The target was the T9SS type A sorting domain-containing protein from a Bacteroidota bacterium.

Target sequence: MTTQSLFGQYVENYKLSQHRGTVVLNWTITTGNVCDGVDIERSSDSIHFQVIGSIPGVCGSASEPRNYTFVDTAKNLVRKYYYRLNLRSLGLTEIISIYIPAPSDGWVTVFPNPAQGLVWLRLNDRSYRDSITLVLYSVHSGMSHQMRLFLSEEIRIPLLLEPGIYFYTIRLDLGISKSGLLAIY

Starting binder sequence: SRELREVEEEFFRLVDEFNESEEDERRLEKIYRDLEKLIRRARRHGEDTAQAEALKKVVKHHLDRVRRANQ

This is the structural model for those sequences.
């Protein structure tokens, strides 16, 4: 990967990676721009950027490169994002992008389906072991139930559901989600 | 697959807008119309619409409730 840009001589190893839907931006500051600080900017369309974080200036030397990591923990991200660093008086870095894949639908199961009142969540992929927000909407009445749960291995939803069809969403705090339909008889 | 990702992204955007709607009639109306557009787009591409149809029904219930309260 080339780091060639008008400002690449101040920033090296400028790259994005992701793990389980979490985006990590890495860069190295080699010279000159250390005391100004940096704004980290993100866009969903590569045109309109928002500041999502800032790292205050660090007065270092050209002989001591410093490595930086920024973790983007925003929720409800679209699947492709664009990032850049705003080095303030030194200007903007080139735009880089990353595709954030959706988890497979099989990382969590709502069961039984159909069910008779009681419903469980099964974690099928331990890499998504975390706190979740579960929302259930009755299709027939529009009533909703929202709850925060820790999805370990297998948990019971702490609510006895009335008969009907429900639309549900399960969301990880990192913006990864699953939805589906649940039938209660 | 690019069309599938776009439909899924729009669907979850609308779920979020519904959760943030605060039972506002104009916001609910817009969400309902956007869901109708999404469903038509999904159908043109042969994609499953069951979840979007379900959310549309939920939004309709909230919209009807708000309209009755505003009488």
């Amino acid at each position: 990967m080339t780091t060639q840009s008008l400002f690449g001589q101040y920033v090296e190893n400028y790259k994005l990676s992701q793990h389980r839907g979490t985006v990590v931006l890495n860069w190295t500051i080699t010279t000159g721009n250390v005391c100004d600080g940096v704004d980290i900017e993100r866009s969903s369309d590569s045109i309109h950027f928002q500041v999502i974080g800032s790292i205050p200036g660090v007065c270092g030397s050209a002989s001591e490169p410093r490595n930086y990591t920024f973790v983007d923990t925003a929720k409800n991200l679209v699947r492709k994002y664009y990032y850049r660093l705003n080095l303030r008086s030194l200007g903007l870095t080139e735009i880089i992008s990353i595709y954030i894949p959706a988890p497979s639908d099989g990382w969590v199961t709502v069961f039984p389906n159909p069910a008779q009142g009681l419903v469980w969540l099964r974690l099928n992929d331990r890499s998504y072991r975390d706190s979740i927000t579960l929302v259930l909407y009755s299709v027939h009445s529009g009533m909703s139930h929202q709850m925060r749960l820790f999805l370990s291995e297998e948990i019971r939803i702490p609510l006895l559901l009335e008969p009907g069809i429900y639309f549900y969403t399960i969301r990880l705090d990192l913006g990864i989600s699953k939805s589906g339909l649940l039938a209660i008889y | 697959s690019r069309e599938l990702r776009e439909v899924e992204e729009e669907f979850f955007r609308l779920v979020d807008e519904f959760n943030e709607s605060e039972e506002d009639e104009r916001r609910l109306e817009k969400i309902y119309r956007d869901l109708e557009k999404l469903i038509r787009r999904a159908r043109r591409h042969g994609e499953d619409t069951a979840q979007a149809e379900a959310l549309k029904k939920v939004v309709k219930h909230h919209l009807d409730r708000v309209r009755r309260a505003n009488q």

All structures and effects on binding were computed predictions rather than measurements.

## Design 1

The binder received p.Arg5Trp and p.Asp16Ala, both in helix 1. Arg5 had rested against target Arg79, and Asp16 had formed a salt bridge with target Arg171. The variant was predicted to bind far less tightly than the starting design, which remained the incumbent. No reliable binding mode emerged. Removing the charge pair was a plausible cause, although the bulky tryptophan may also have interfered.

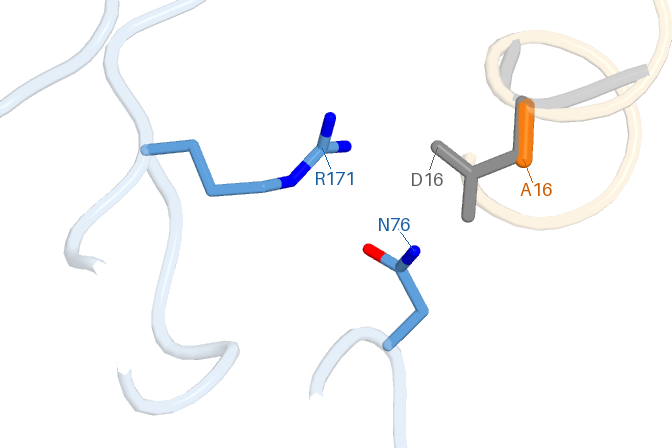
Binder p.Asp16Ala, overlaid on the earlier pose, with the old side chain gray, the new one orange and target Asn76 and Arg171 blue. In every panel, a dashed line is a polar contact in that particular model; the text counts only contacts that most of the models share.

## Design 2

This design combined p.Phe11Ile in helix 1 with p.Ala54Phe in helix 3. Phe11 had packed against target Phe167, while Ala54 had only grazed target Val139, Phe167 and Leu181. Predicted binding fell sharply, and neither change was kept. The binder could not be placed with confidence, perhaps because one ring was removed from a useful contact and another was added where there was little room.

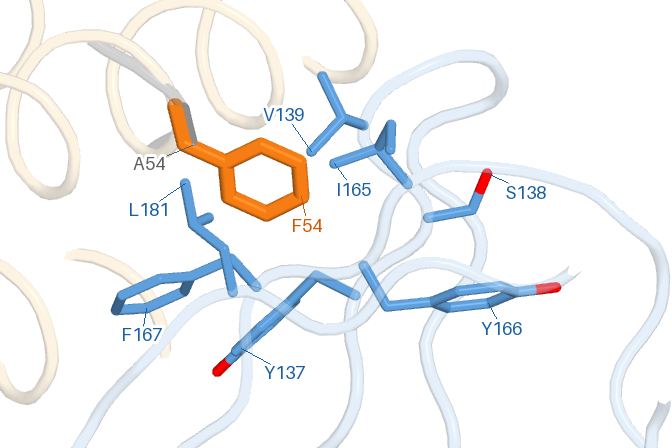
Binder p.Ala54Phe, overlaid on the earlier pose, near target Val139, Phe167 and Leu181.

## Design 3

The changes were p.Glu8Arg in helix 1 and p.Gln51Leu in helix 3. Glu8 had formed a salt bridge with target Arg79. Gln51 had lain against target Phe167, Ser179 and Gly180, hydrogen bonding to the serine's backbone and side chain. Modelling suggested that the pair severely hindered recognition, and the incumbent stood. No dependable complex was obtained. Arginine probably repelled target Arg79, and leucine could not reproduce the amide's hydrogen bonds.

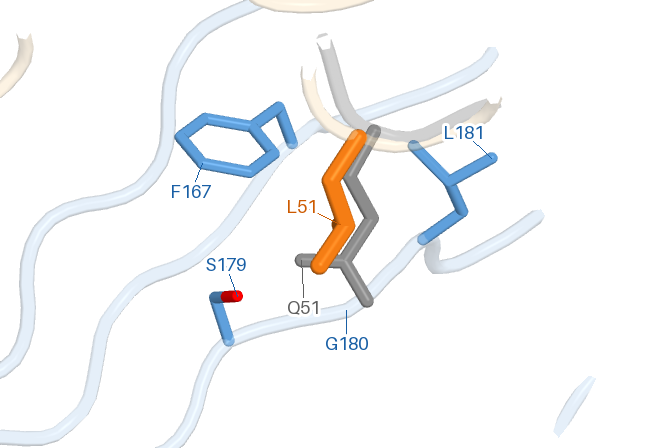
Binder p.Gln51Leu, overlaid on the earlier pose, with target Phe167, Ser179, Gly180 and Leu181.

## Design 4

Helix 3 received p.Gln51Arg and p.Arg65Lys. Gln51 had hydrogen bonded to target Ser179, and Arg65 to the backbone of target Ser141. The computed verdict was strongly detrimental, and both changes were dropped. The binder's placement was uncertain. Arginine may have been too long for the glutamine's site, or lysine too short to reach the target backbone.

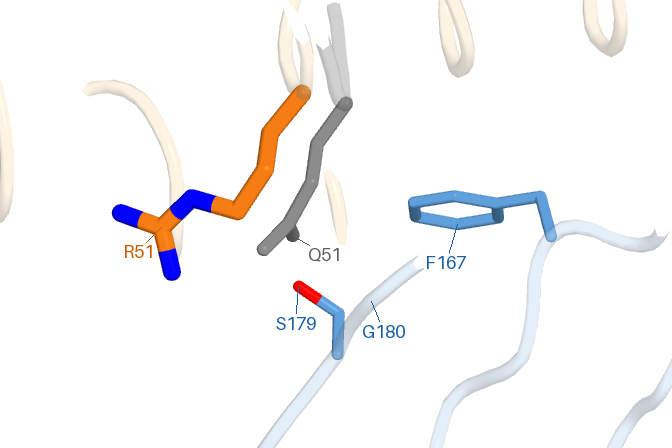
Binder p.Gln51Arg with target Phe167, Ser179 and Gly180.

## Design 5

This design carried p.Lys57Gln and p.His62Phe, both in helix 3. Lys57 had contacted target Val139, while His62 had rested on target Gly142 and hydrogen bonded to its backbone. The pair was predicted to stabilize binding, and the variant became the incumbent.

Gln57 kept the contact with target Val139, whereas Phe62 left target Gly142 and packed against target Tyr137. Elsewhere, binder Val15 and Gln51 lost their packing against target Phe167 and Ser179, respectively. The new aromatic contact plausibly outweighed these losses, although its contribution was not separated from that of removing the lysine's charge.

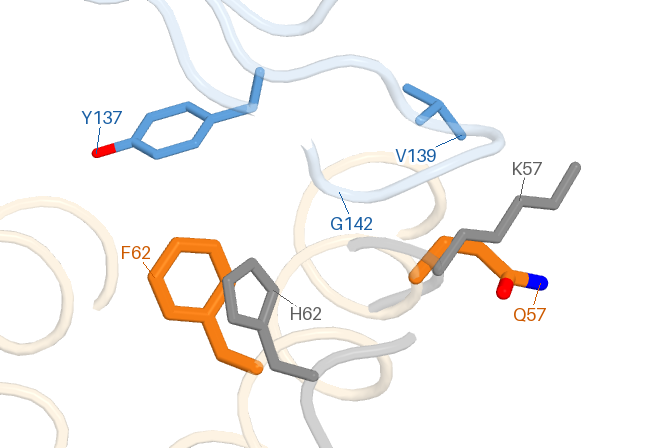
Binder p.His62Phe and p.Lys57Gln with target Tyr137, Val139 and Gly142.

## Design 6

Here p.Phe12Met in helix 1 accompanied the reversion p.Gln57Lys. In the incumbent, Phe12 had no persistent target contact, and Gln57 touched target Val139. The variant was expected to lose much of its affinity and was set aside. It had no trustworthy pose. The earlier contacts did not explain so large a loss, particularly as the starting design had accommodated Lys57.

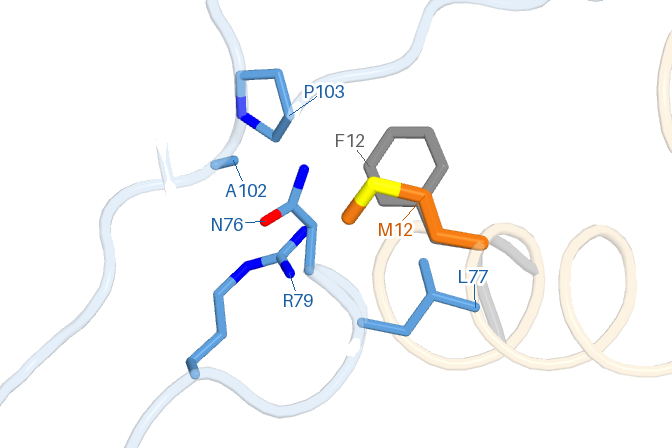
Binder p.Phe12Met, overlaid on the earlier pose, near target Arg79, Ala102 and Pro103.

## Design 7

The binder received p.Asp16Ala and, in helix 3, p.Val58Thr. Asp16 had paired with target Arg171, and Val58 had sat against target Tyr137 and Val139. The variant was predicted to bind much more weakly than the incumbent and was discarded. No clear docking arrangement was found. Besides the missing salt bridge, a likely cost was threonine's hydroxyl, which replaced a methyl group in a largely nonpolar contact.

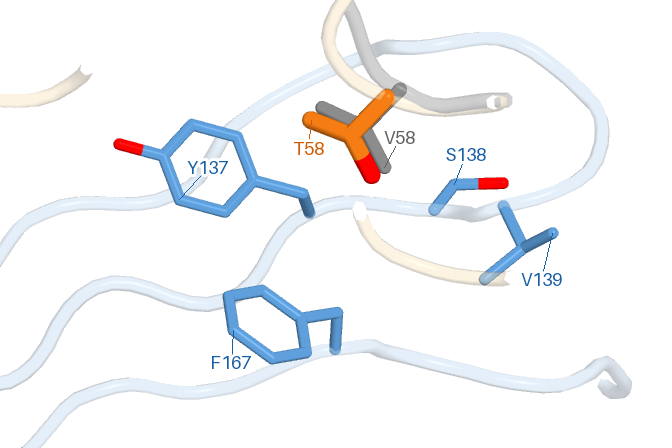
Binder p.Val58Thr, overlaid on the earlier pose, with target Tyr137, Ser138, Val139 and Phe167.

## Design 8

The changes were p.Asp16Leu and p.Phe62Leu. Asp16 had supplied the salt bridge to target Arg171, and Phe62 the ring contact with target Tyr137. Computed binding dropped steeply, leaving the incumbent in place. The complex could not be modelled reliably. Leucine offered neither a negative charge nor a flat aromatic face, and either deficit may have mattered.

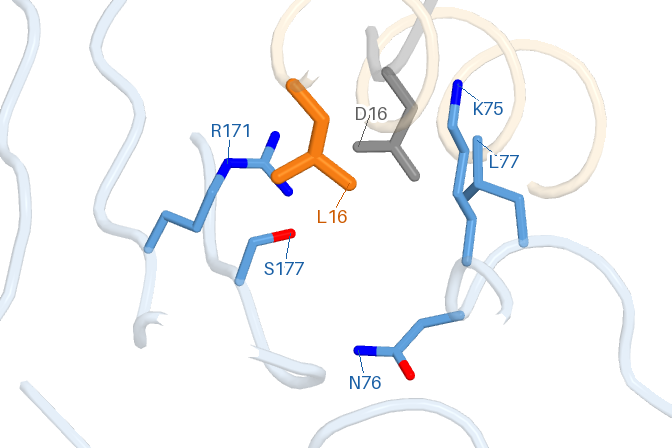
Binder p.Asp16Leu, overlaid on the earlier pose, near target Asn76, Arg171 and Ser177.

## Design 9

Helix 3 received p.Leu55Val and p.His61Ser. Leu55 had contacted target Phe167. His61 had lain along target His140, Ser141 and Gly142, hydrogen bonding to the backbone of target Val139 and His140. Modelling indicated greatly impaired recognition, and neither change was retained. The binder adopted a different pose, with Val55 against target Ile165 and Ser61 lacking a stable partner. The shorter side chains probably could not hold the original arrangement.

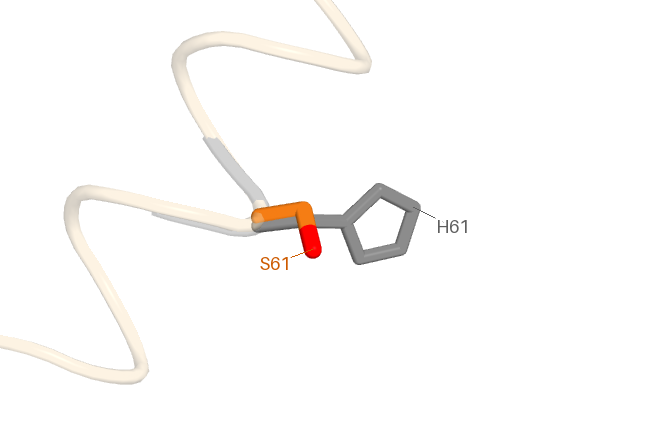
Binder p.His61Ser, with the earlier binder overlaid on the variant's pose and no target residue close enough to draw.

## Design 10

Helix 1 received p.Phe11Met and p.Phe18Val. The two phenylalanines had packed against target Phe167 and Tyr137, respectively. The pair was computed to be highly detrimental and was not carried forward. No convincing pose remained, suggesting that hydrophobicity alone could not replace an aromatic ring at one or both positions.

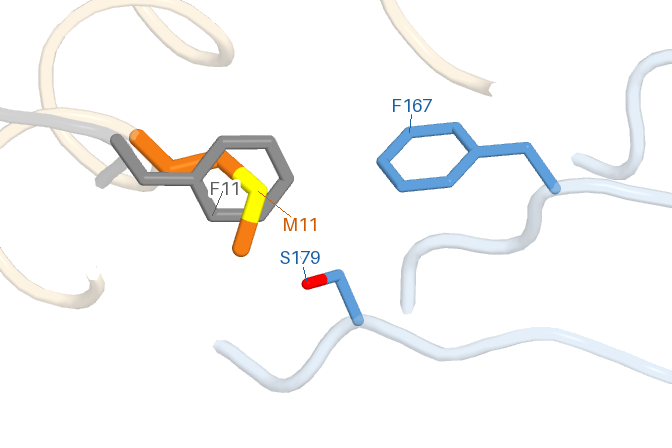
Binder p.Phe11Met, overlaid on the earlier pose, with target Phe167 and Ser179.

## Design 11

This design combined p.Asn19Gln in helix 1 with p.Leu55Phe in helix 3. In the incumbent, Asn19 had only brushed target Tyr137, Thr169 and Arg171, and Leu55 had rested on target Phe167. The changes were predicted to stabilize the complex, and the variant, still carrying Gln57 and Phe62, became the incumbent.

Gln19 hydrogen bonded to target Tyr137, Thr169 and Arg171, while Phe55 maintained the contact with target Phe167. Binder Val15 and Gln51 also gained packing against that ring, and binder Phe12 met target Pro103. Glutamine's extra methylene probably brought its amide within bonding distance, and phenylalanine may have filled out the hydrophobic cluster. Neither change was tested alone.

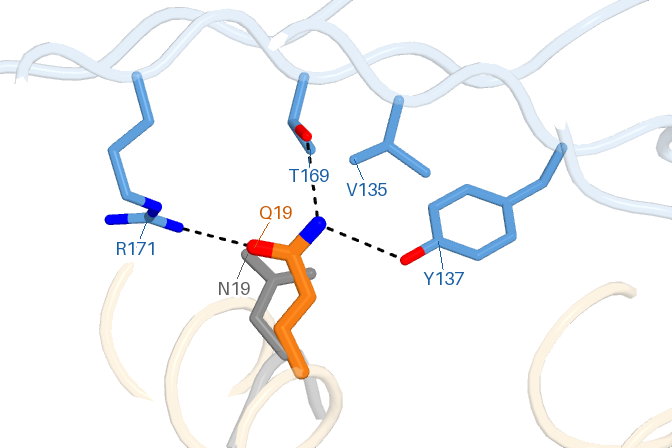
Binder p.Asn19Gln with target Val135, Tyr137, Thr169 and Arg171.

## Design 12

The changes were p.Gln19Leu and p.Gln51Arg. Gln19 had bonded to target Tyr137, Thr169 and Arg171. Gln51 had contacted target Phe167, Ser179, Gly180 and Leu181, hydrogen bonding to the serine. A large loss of affinity was predicted, so the incumbent was retained. The binding mode was unresolved. Leucine could not sustain the polar network, and arginine may again have fitted poorly at position 51.

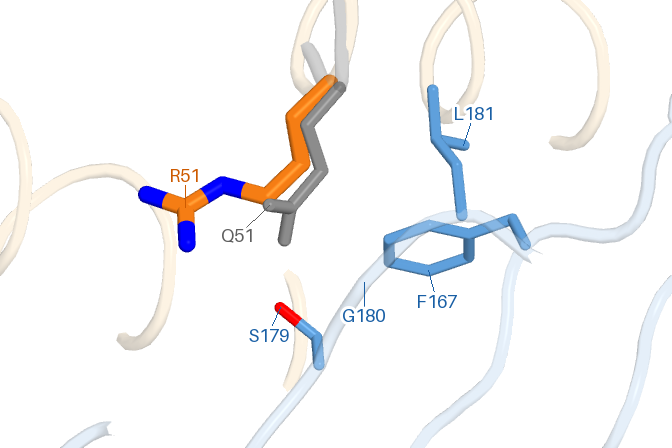
Binder p.Gln51Arg, overlaid on the earlier pose, with target Phe167, Ser179, Gly180 and Leu181.

## Design 13

The binder received p.Phe12Tyr and p.Gln57Trp. Phe12 had touched target Pro103, and Gln57 target Val139. The variant was modelled as binding far less tightly than the incumbent and was not kept.

Tyr12 lay instead against target Arg79 and Ser177 and hydrogen bonded to the backbone of target Ser179, while Trp57 stayed on target Val139. Binder Glu9 gained contact with target Tyr99, but binder Val15 lost target Phe167. These contacts did not readily explain the size of the decline, although the larger side chains may have disturbed the central packing.

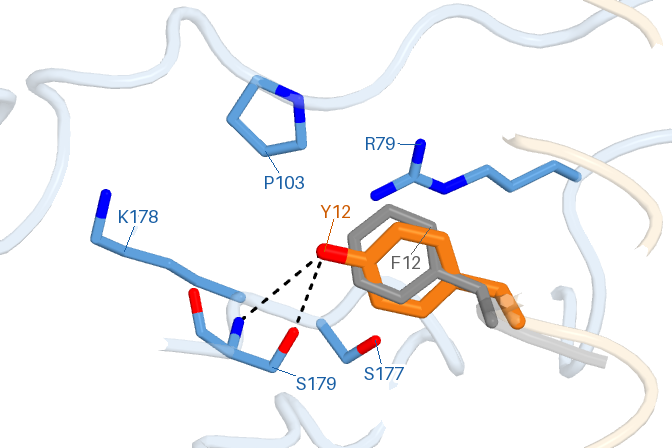
Binder p.Phe12Tyr with target Arg79, Pro103, Ser177 and Ser179.

## Design 14

Helix 1 received p.Gln19Asp and p.Glu20Leu. Gln19 had linked target Tyr137, Thr169 and Arg171, whereas Glu20 had made no lasting target contact. Predicted binding went down markedly, and the incumbent stood. The pose shifted, and neither new residue engaged the target consistently. Binder Phe11 and Val15 lost target Phe167, and binder Phe12 lost target Pro103. Aspartate was probably too short to maintain the network, despite having a charge complementary to target Arg171.

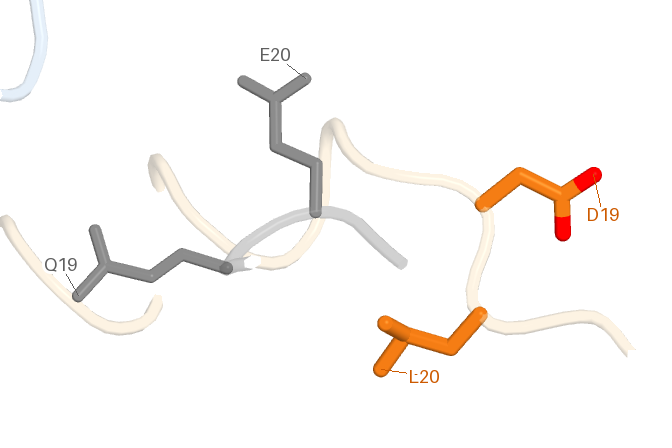
Binder p.Gln19Asp and p.Glu20Leu, with the earlier binder overlaid on the variant's pose and no target residue close enough to draw.

## Design 15

This design paired p.Phe11Tyr with p.Ala50Ile, the latter in helix 3. Phe11 had packed against target Phe167, and Ala50 had skimmed target Leu181. Modelling suggested essentially unchanged recognition, and the incumbent was kept.

Tyr11 only grazed target Phe167 and Ser179, and Ile50 remained in marginal contact with target Leu181. Binder Gln19 gained packing against target Thr169, and binder Glu22 hydrogen bonded to target Tyr137. Binder Gln51 exchanged its packing against target Ser179 for a bond to that residue's backbone. These gains may have offset the looser ring contact.

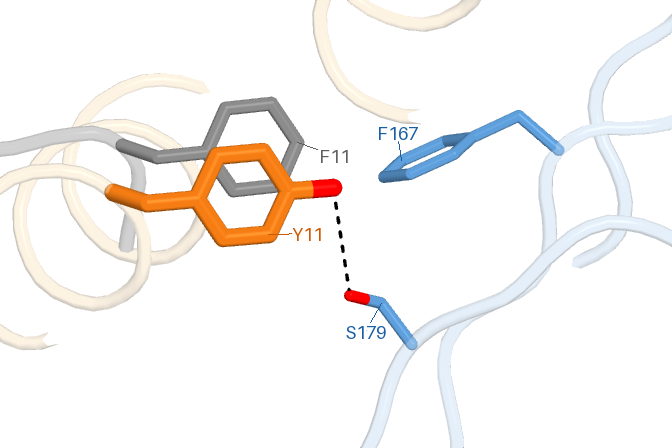
Binder p.Phe11Tyr with target Phe167 and Ser179.

## Design 16

The changes were p.Gln19Arg and p.Gln51Leu. Gln19 had hydrogen bonded to target Tyr137, Thr169 and Arg171, and Gln51 to target Ser179. The predicted effect was severely detrimental, and both changes were rejected. The binder had no well-defined position on the target. Arg19 was probably repelled by target Arg171, while Leu51 lacked a polar group for the serine.

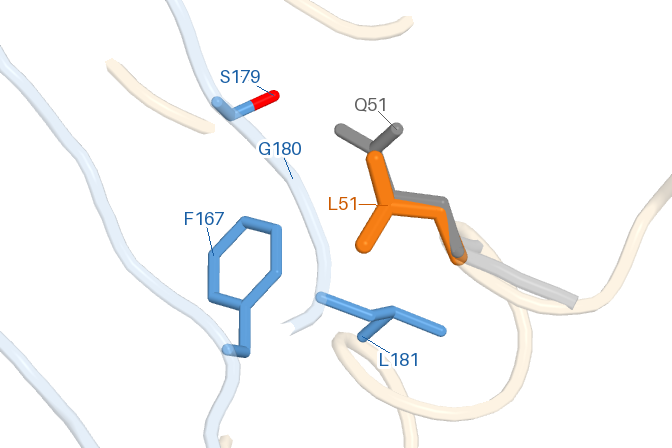
Binder p.Gln51Leu, overlaid on the earlier pose, with target Phe167, Ser179, Gly180 and Leu181.

## Resulting binder and interface preferences

Design 11 was the best overall, carrying p.Asn19Gln, p.Leu55Phe, p.Lys57Gln and p.His62Phe. Its interface was modelled with confidence, and its predicted binding was far better than that of the starting design.

Final binder sequence: SRELREVEEEFFRLVDEFQESEEDERRLEKIYRDLEKLIRRARRHGEDTAQAEAFKQVVKHFLDRVRRANQ

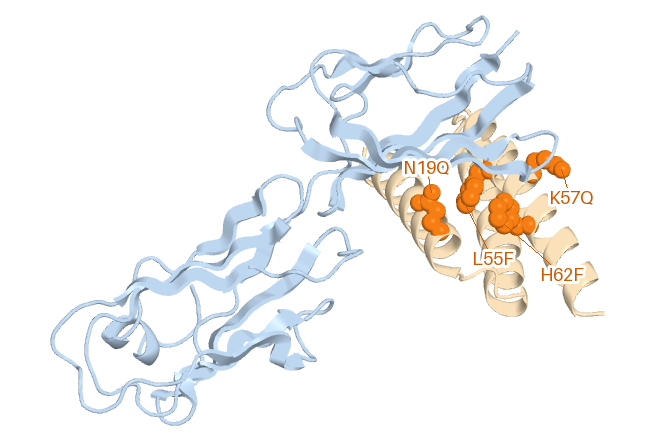
The whole final complex, with the target pale blue, the binder pale orange and side chains that differ from the start shown as orange spheres.

Because changes were always paired, preferences at single positions remained inferences. The predictions favored hydrophobic, largely aromatic cover from helices 1 and 3, with binder Phe11, Val15 and Phe55 on target Phe167, and binder Phe18, Val58 and Phe62 on target Tyr137. Tyrosine was tolerated at position 11 alongside Ile50. At the margins, binder Phe12, Ala54 and Gln57 met target Pro103, Leu181 and Val139, respectively.

Around this core, the predictions favored polar side chains of suitable length and charge. These were glutamine at 19 for target Tyr137, Thr169 and Arg171, glutamine at 51 for target Ser179, and aspartate at 16 opposite target Arg171. Binder His61 and Arg65 supplied hydrogen bonds to the target backbone from Val139 to Gly142.

The predictions disfavored designs that replaced these polar residues, put positive charge near target Arg79 or Arg171, or exchanged interface rings for nonaromatic side chains. Designs with bulky rings at binder position 54 or 57, a smaller residue at 55, or a hydroxyl at 12 or 58 were also disfavored.